# Nanobody substitutions at the surface of a bacterial dehydratase

A histidine near the C-terminus was the most distinctive residue of the site, offering a ring that can both form hydrogen bonds and lie against other side chains. It belongs to the target, a putative bacterial pterin-4-alpha-carbinolamine dehydratase, and the binder was a nanobody (VHH). All structures and effects on binding described here came from computer modelling rather than measurement.

Target sequence: MNPLSRSSCEACSAGSKALSAEQCTALLQQLPGWQLSSTDGMAQLSKTYLFSNFSQALAFSNQVGSISEAQNHHPQLVTEWGKVTVRWWTHALAGLHRNDFIMAARTDDLAQHAEGLKSS

Starting nanobody: EVKLVESGGGLVQPGGSLRLSCAASGSTSPFLYMGWYRQTPGKQRDLVADIIIFGQTKYGDSVKGRFTISRDNTKNTVYLQMNSLKPEDTAVYYCYGETRIFELYWGQGTQVTVSS

Computed backbone of the complex, before any changes:
Amino acid sequence: MNPLSRSSCEACSAGSKALSAEQCTALLQQLPGWQLSSTDGMAQLSKTYLFSNFSQALAFSNQVGSISEAQNHHPQLVTEWGKVTVRWWTHALAGLHRNDFIMAARTDDLAQHAEGLKSS
Amino acid sequence: EVKLVESGGGLVQPGGSLRLSCAASGSTSPFLYMGWYRQTPGKQRDLVADIIIFGQTKYGDSVKGRFTISRDNTKNTVYLQMNSLKPEDTAVYYCYGETRIFELYWGQGTQVTVSS
Repeated sequence: MNPLSRSSCEACSAGSKALSAEQCTALLQQLPGWQLSSTDGMAQLSKTYLFSNFSQALAFSNQVGSISEAQNHHPQLVTEWGKVTVRWWTHALAGLHRNDFIMAARTDDLAQHAEGLKSS
Repeated sequence: EVKLVESGGGLVQPGGSLRLSCAASGSTSPFLYMGWYRQTPGKQRDLVADIIIFGQTKYGDSVKGRFTISRDNTKNTVYLQMNSLKPEDTAVYYCYGETRIFELYWGQGTQVTVSS
């Protein structure tokens, strides 16, 4: 069963609490290759995807952008030649929400369809 | 109301071909994903193939090289060309579509039977 990749985001409204470290660790088990990181005290999910060239990396970034706009929840995207780094977090919570884990799983789904993705 | 309607199933001999179609109505924009799952008695639904709105495809291992998925975004329709059919391909084939807001829709299923 793959519940994150088949889950819908909760109504993307304020009012939820940031997940605990234990909750994040448990959810991370469903997200191979994603790492917990911290920037300016805010917990984030981060993964780097490798591609054969810049054009394919940029196309992947735009596909992630498309679902981000539809969900009104936006990641940091760093696109380089042959590489995209994706970071998810909920700024209003200064940390992570279940929606961030759902979006990470959906990012992996897009990658599994992407042209030029290199094996890790 | 969004509806998915499959067509094209039926009985075919081993080695034969079928083309499944699935048209979506009631949606004002194309789905992010469209595709097909299949289910045999006593088993869970397995991915056959899907295609993202951007054109990229994913296939289940057992059908790769034999089946081809395509979509027409202007008609919100997905097609599955099934070649070199085997008795193991006998199943109910379900169309699915998923929107950019992750709303998931299923068709009613169409029977494909591969038998002499």

Residues are numbered sequentially along each chain, without an antibody numbering scheme. In the starting model, the target histidine, H113, was surrounded by the binder's Y33 in CDR1 and D50, I52, Q56 and K58 in CDR2. The binder's L32, F54, R100 and I101 lay along the target helix running from Q63 to Q71, while its E98 and F102 in CDR3 met target R106. Framework residue Y37 formed a hydrogen bond with target R6.

At each step, a script made substitutions in the best design so far, and the variant was compared with that design. Substitutions were carried forward only where stated.

## CDR3 and the binder residues facing the histidine

Step 1 introduced I101V/F102E, and predicted binding was much weaker. The model could not place the variant reliably. Binder I101 had rested on target A70, while F102 had contacted target S8, Q71, M103 and R106 and formed a backbone hydrogen bond with S8. Glutamate might in principle pair with the arginine, but it probably could not replace the ring's broad nonpolar surface.

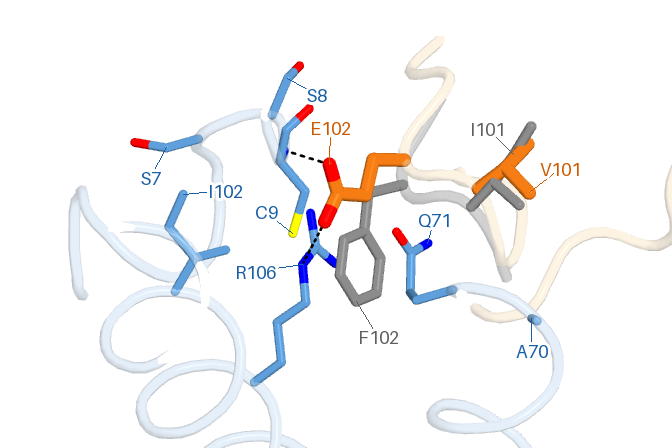
I101V/F102E near target S8, A70, Q71 and R106, with old side chains in gray, new ones in orange and target residues in blue. Throughout, dashed lines are the polar contacts of just the one model drawn; a bond that most other predictions lack is treated as absent in the text.

D50H/E98D, in step 2, was strongly disfavored by the calculation, and no dependable complex emerged. Binder D50 had been hydrogen-bonded to target H113, and E98 had formed a salt bridge with target R106. One substitution replaced a small acid with a ring and the other shortened an acid, so either could have disturbed a polar contact.

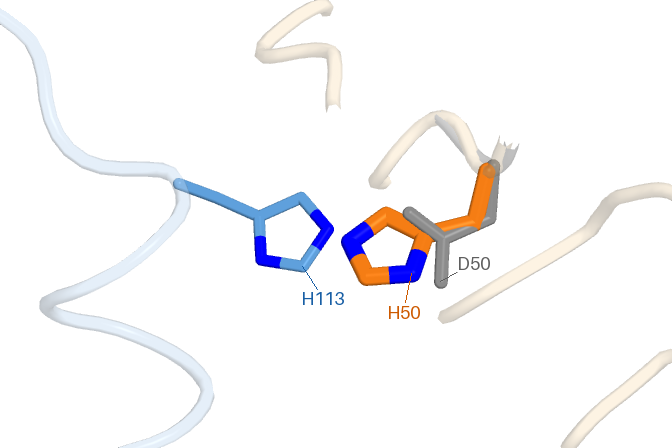
D50H beside target H113, with the variant laid onto the earlier design's pose.

Step 3 tested L32W/F102D, which was expected to be a far weaker binder. Its position on the target was uncertain. Tryptophan may have been too large where binder L32 had met target I67, and aspartate at 102 again exchanged an aromatic ring for a charge.

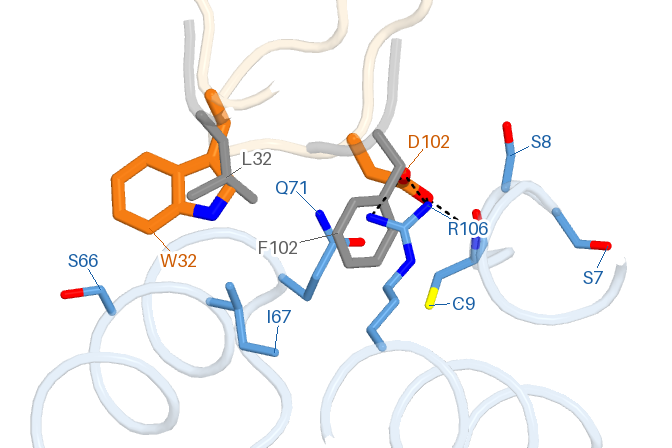
L32W/F102D among target S8, S66, I67, Q71 and R106.

With Y33T/F102N in step 4, predicted affinity was much lower, again without a trustworthy pose. The pair removed the binder ring lying against target H113 and the one lying against target M103 and R106. Asparagine is neutral, so added charge could not explain every setback involving position 102, although each had included a second substitution.

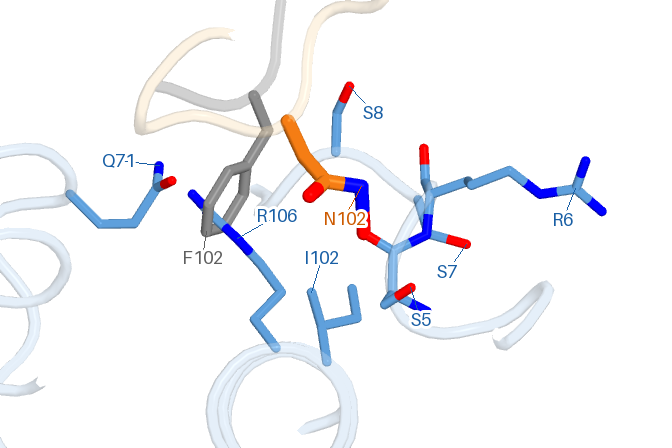
F102N near target S7, S8, Q71 and R106.

## The Q63–Q71 helix and R106

Step 5 combined F54W/R100M, and predicted binding was much stronger. Binder F54 had contacted target Q63, and the larger tryptophan reached S66 as well. Binder M100 gave up the arginine's hydrogen bond to target S66 but lay along S66, I67 and A70, keeping the backbone hydrogen bond to Q71.

This helix face, with its exposed isoleucine and alanine, plausibly suited a flexible nonpolar chain better than a charged one. The contributions of the two substitutions could not be separated, and both were carried forward in the new best design so far.

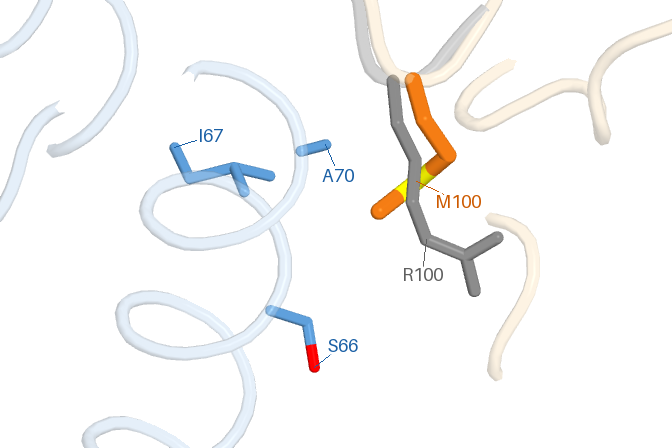
R100M against target S66, I67 and A70.

Y33F/E98T, in step 6, left predicted affinity essentially unchanged and was not retained. Binder F33 stayed against target H113 and also met M1, which T98 only grazed. The salt bridge to target R106 disappeared, as did the backbone hydrogen bonds of binder M100 and F102 and the M100 contact with target A70. Meanwhile binder L32, I101 and F102 gained contacts with target L110, Q71 and S5, respectively. These gains may have offset the losses; in this combination, neither the tyrosine hydroxyl nor the salt bridge appeared essential.

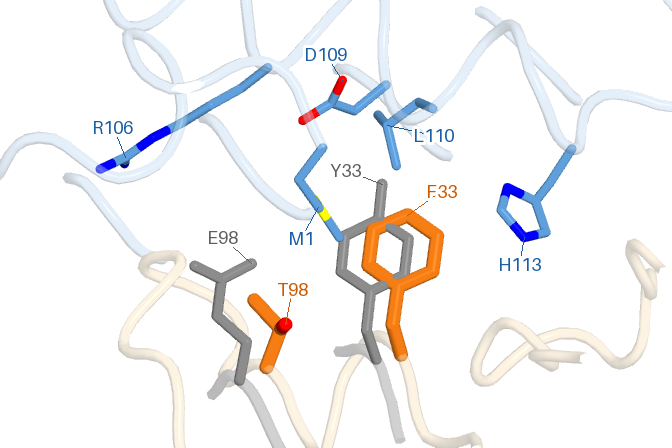
Y33F/E98T with target M1, R106, D109, L110 and H113.

## The surroundings of H113 and the flanking aromatic residues

In step 7, D50Q/T57N was predicted to impair binding severely. Binder Q50 still formed a hydrogen bond with target H113 and now also rested against it, while position 57 remained at the fringe of that residue. Farther away, binder F102 lost both its packing and its backbone hydrogen bond with target S8. The local contacts did not explain the result, though the longer glutamine may have shifted the whole binder.

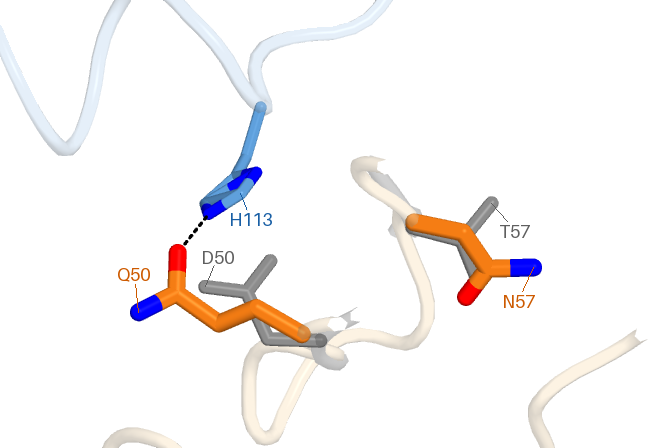
D50Q/T57N beside target H113.

The calculation also strongly disfavored I52Y/T57N in step 8. Binder I52 had contacted target H113, and tyrosine extended this to L110 and a hydrogen bond with D109. However, binder Y33 lost its contact with target H113, which suggested crowding around the histidine. N57 remained marginal, but it was shared with step 7 and could not be excluded as a cause.

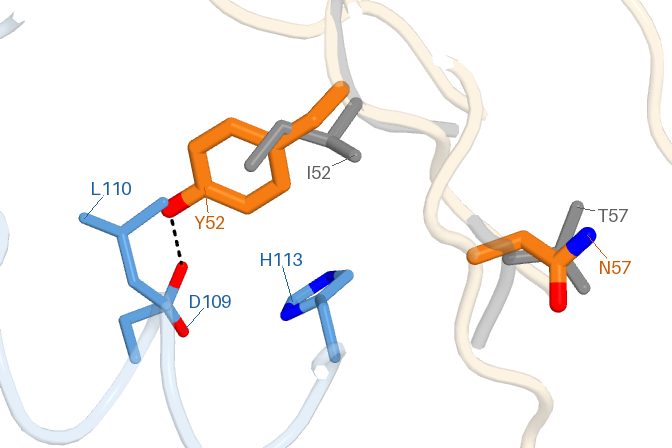
I52Y/T57N near target D109, L110 and H113.

Step 9 made Y33F/F102H, for which predicted binding was far weaker. Binder F33 contacted target D109 and H113, but H102 retained only the contact with target R106. Binder L32 moved from target I67 to L110, and M100 lost its backbone hydrogen bond. Binder E98 left its salt bridge and approached the like-charged target D109. Because Y33F had been tolerated in step 6, the smaller, more polar ring at 102 was the likelier cause.

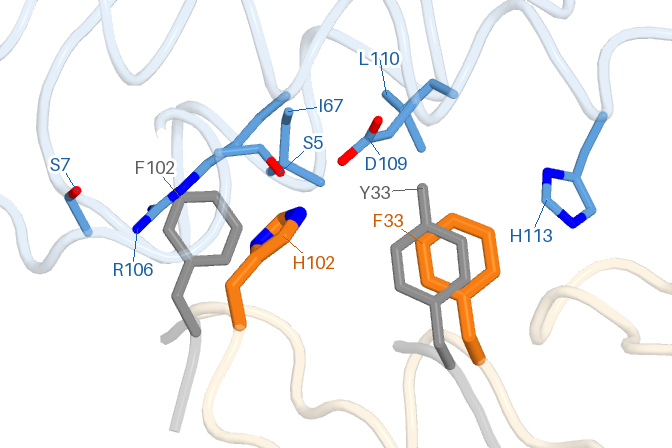
Y33F/F102H with target S7, I67, R106, D109 and H113.

Y33A/W54Q followed in step 10 and gave a much lower predicted affinity, with no well-defined complex. Alanine removed the binder ring beside target H113, and glutamine replaced the indole covering target Q63 and S66. The loss of flat packing surface at both places was a reasonable explanation.

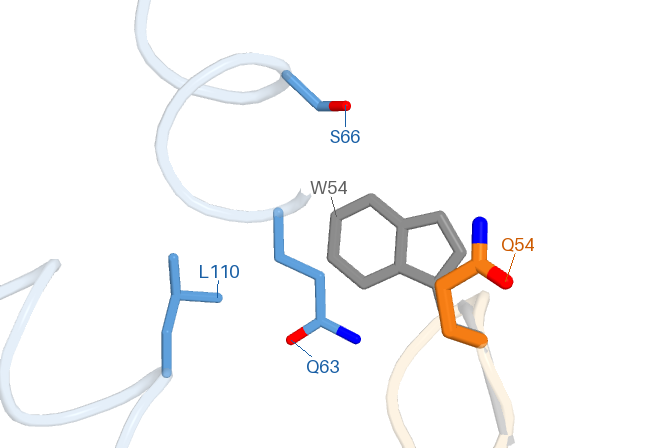
W54Q near target Q63, S66 and L110, with the variant laid onto the earlier design's pose.

The W54E/K58Y variant of step 11 was expected to be a much weaker binder and could not be positioned with confidence. An acid replaced the binder's tryptophan against the uncharged target Q63 and S66. A rigid ring also replaced binder K58, which had lain along target H113 and formed a hydrogen bond with Q112. Either change might have been responsible.

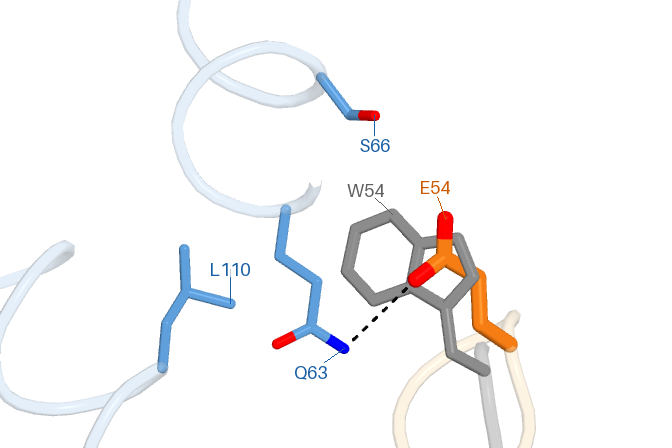
W54E near target Q63, S66 and L110.

For L32F/Y33F in step 12, predicted binding was again far weaker and the pose unresolved. The original binder residues had contacted target I67 and H113, respectively. Given the earlier tolerance of Y33F, and the result with tryptophan in step 3, position 32 may have had too little room for an aromatic ring.

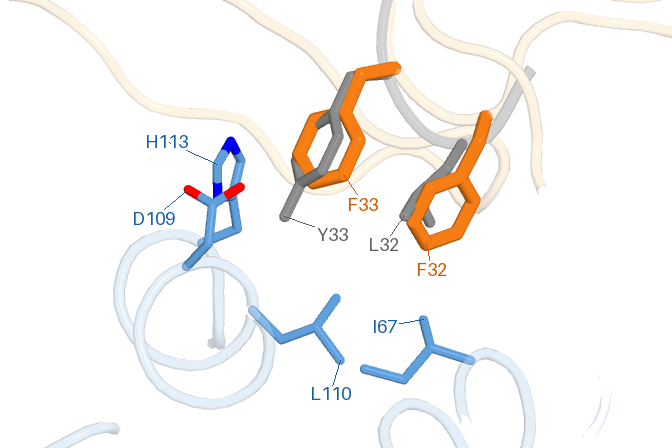
L32F/Y33F among target I67, D109, L110 and H113.

Step 13 paired W54E/K58F, a combination predicted to impair binding greatly. Binder E54 lost target S66 and scarcely reached Q63. Binder F58 lay against target Q112 and H113 without the lysine's hydrogen bond, and F102 detached from target S8. This was consistent with a need for a large ring at 54, although both glutamate variants had also carried an aromatic residue at 58.

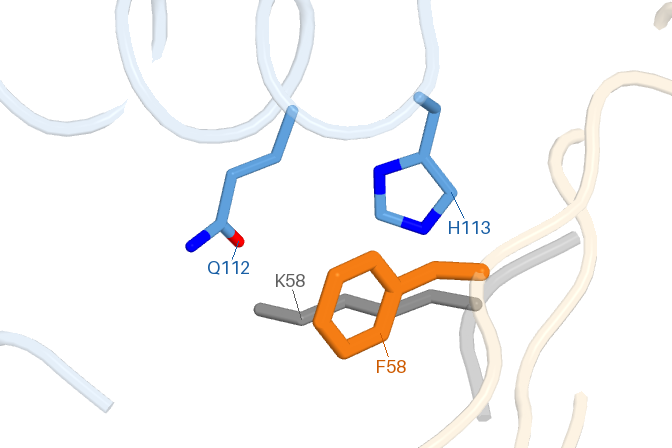
K58F against target Q112 and H113.

## The CDR2 rim and the CDR3 tip

Q56H/M100V, in step 14, lowered predicted affinity sharply. Binder H56 kept the glutamine's contact with target H113 and added E115. Binder V100 held on to target A70 and the backbone hydrogen bond with Q71, but no longer reached S66 or I67. Since valine is also nonpolar, the lost contacts suggested that methionine's length mattered.

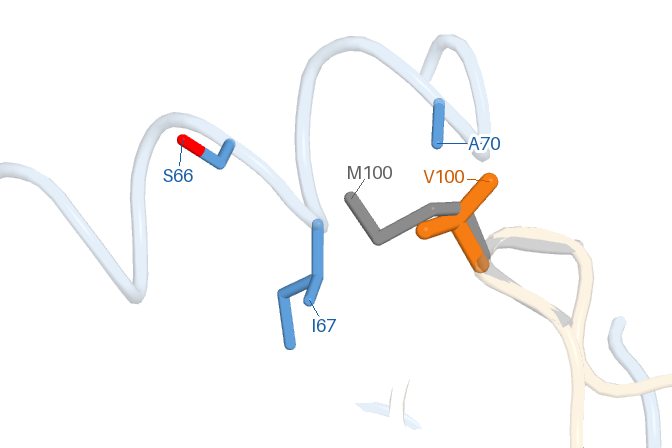
M100V beside target S66, I67 and A70.

In step 15, Y33P/D50E was heavily disfavored by the calculation, which found no reliable arrangement of the two proteins. Both binder positions had contacted target H113. Proline removed the aromatic ring and constrained the backbone, while glutamate kept the charge at 50 but lengthened the side chain. As with histidine and glutamine there, extra size may have been difficult to accommodate.

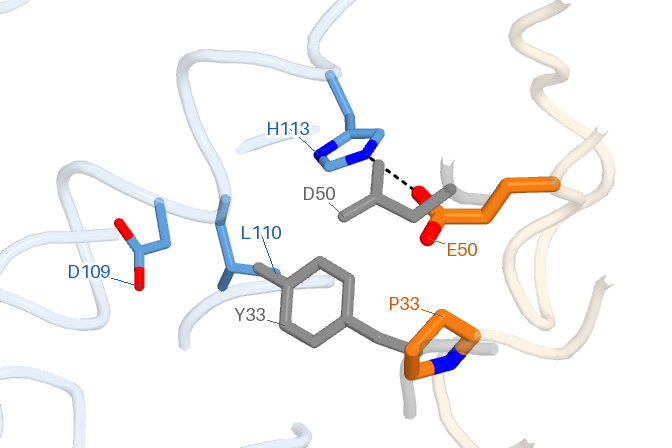
Y33P/D50E near target D109, L110 and H113.

Predicted binding was much weaker with I52D/F102L in step 16, and the placement was too uncertain to assign contacts. Aspartate put a charge where binder I52 had rested on target H113, close to binder D50 and possibly to target D109. Leucine kept position 102 nonpolar but lacked the ring that had reached from target S8 to M103.

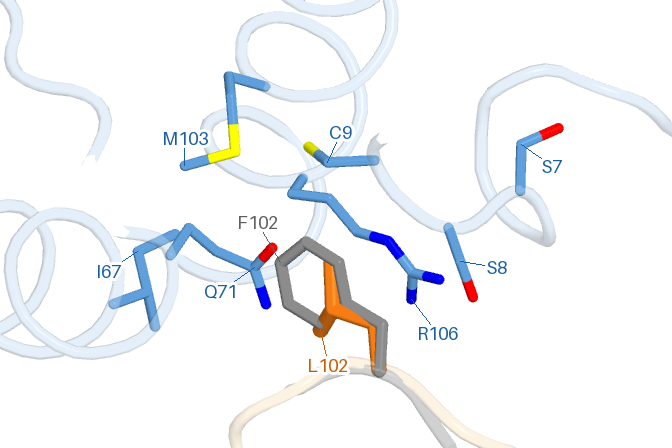
F102L among target S8, Q71, M103 and R106, with the variant laid onto the earlier design's pose.

Step 17 introduced Q56N/K58L, and predicted affinity was higher. Binder N56 remained against target H113 and gained hydrogen bonds to its backbone and to target Q63. Binder L58 kept the H113 contact but gave up the lysine's hydrogen bond to target Q112. The shorter amide may have been better placed to link the two target helices, with leucine supplying nonpolar cover for the histidine. Both substitutions passed together into the best design so far.

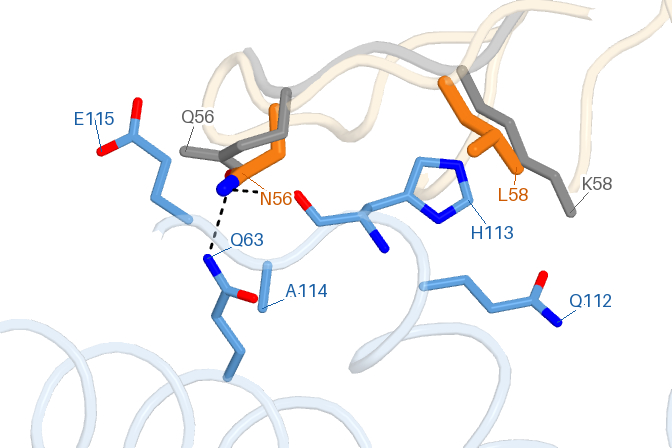
Q56N/K58L with target Q63, Q112, H113 and E115.

T57I/F102L, in step 18, was expected to be a far weaker binder. Binder I57, like threonine, hardly contacted target H113. Binder L102 still met target Q71 and R106 but lost S8 and M103, and binder M100 lost target I67. With little changing at 57, the likeliest inference was that leucine could not fill the space occupied by phenylalanine.

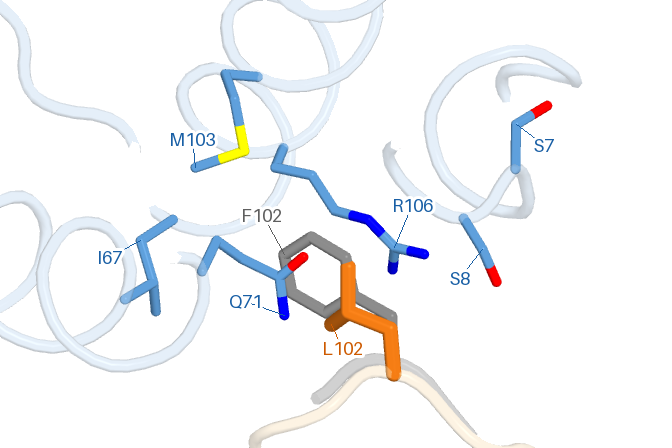
F102L near target S8, Q71, M103 and R106.

In step 19, I52T/I101T was predicted to improve binding, and both substitutions were kept. Binder T52 rested on target H113 as isoleucine had. Position 101 only skimmed target A70 and Q71 before and after, and binder N56 lost its hydrogen bond to the H113 backbone. These contacts did not account for the gain. Threonine keeps isoleucine's branched shape in a smaller, more polar form, which may have suited partly exposed positions.

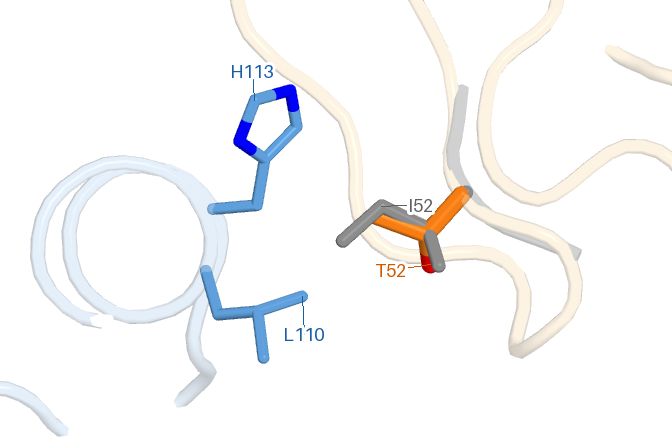
I52T beside target L110 and H113.

## The interface as a whole

The best design overall was that of step 19, carrying I52T/F54W/Q56N/K58L/R100M/I101T. Its predicted binding was much stronger than that of the starting nanobody, and its interface was modelled with confidence.

Final nanobody: EVKLVESGGGLVQPGGSLRLSCAASGSTSPFLYMGWYRQTPGKQRDLVADITIWGNTLYGDSVKGRFTISRDNTKNTVYLQMNSLKPEDTAVYYCYGETMTFELYWGQGTQVTVSS

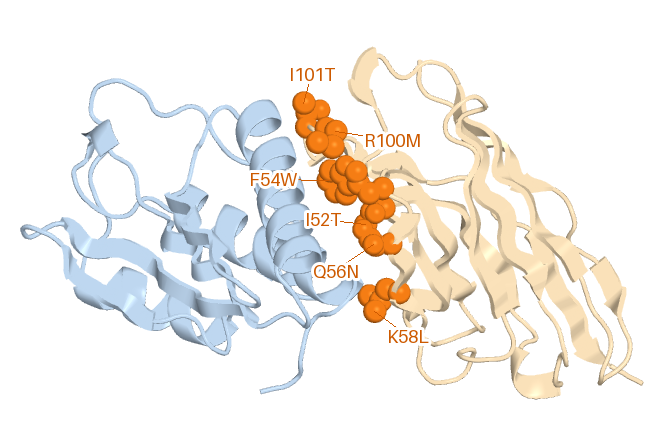
The whole final complex, with the target in pale blue, the binder in pale orange and side chains that differ from the start as orange spheres.

Because substitutions came in pairs, the preferences at individual positions remained inferences. Around target H113, the predictions favored an aromatic ring at binder position 33, a short hydrogen-bonding aspartate at 50, threonine at 52 and leucine at 58. Asparagine at 56 linked this cluster to target Q63.

Along the Q63–Q71 helix, they favored nonpolar side chains of suitable reach. Binder L32 met target I67, W54 covered target Q63, S66 and L110, and M100 spanned target S66, I67 and A70 while its backbone bonded to Q71. Binder position 101 contributed little contact and accepted threonine.

The most consistent preference was for phenylalanine at binder position 102, against target Q71, M103 and R106, with its backbone bonded to S8. Every variant replacing it had much weaker predicted binding. The salt bridge from binder E98 to target R106 persisted but appeared more negotiable.

The predictions argued against aromatic rings at binder positions 32, 52 and 58, larger residues at 50, an acid at 52, small residues at 33, polar replacements at 54 and a short side chain at 100. Overall, they favored compact residues beside an aromatic ring at the histidine, with broad nonpolar coverage of the neighbouring helices.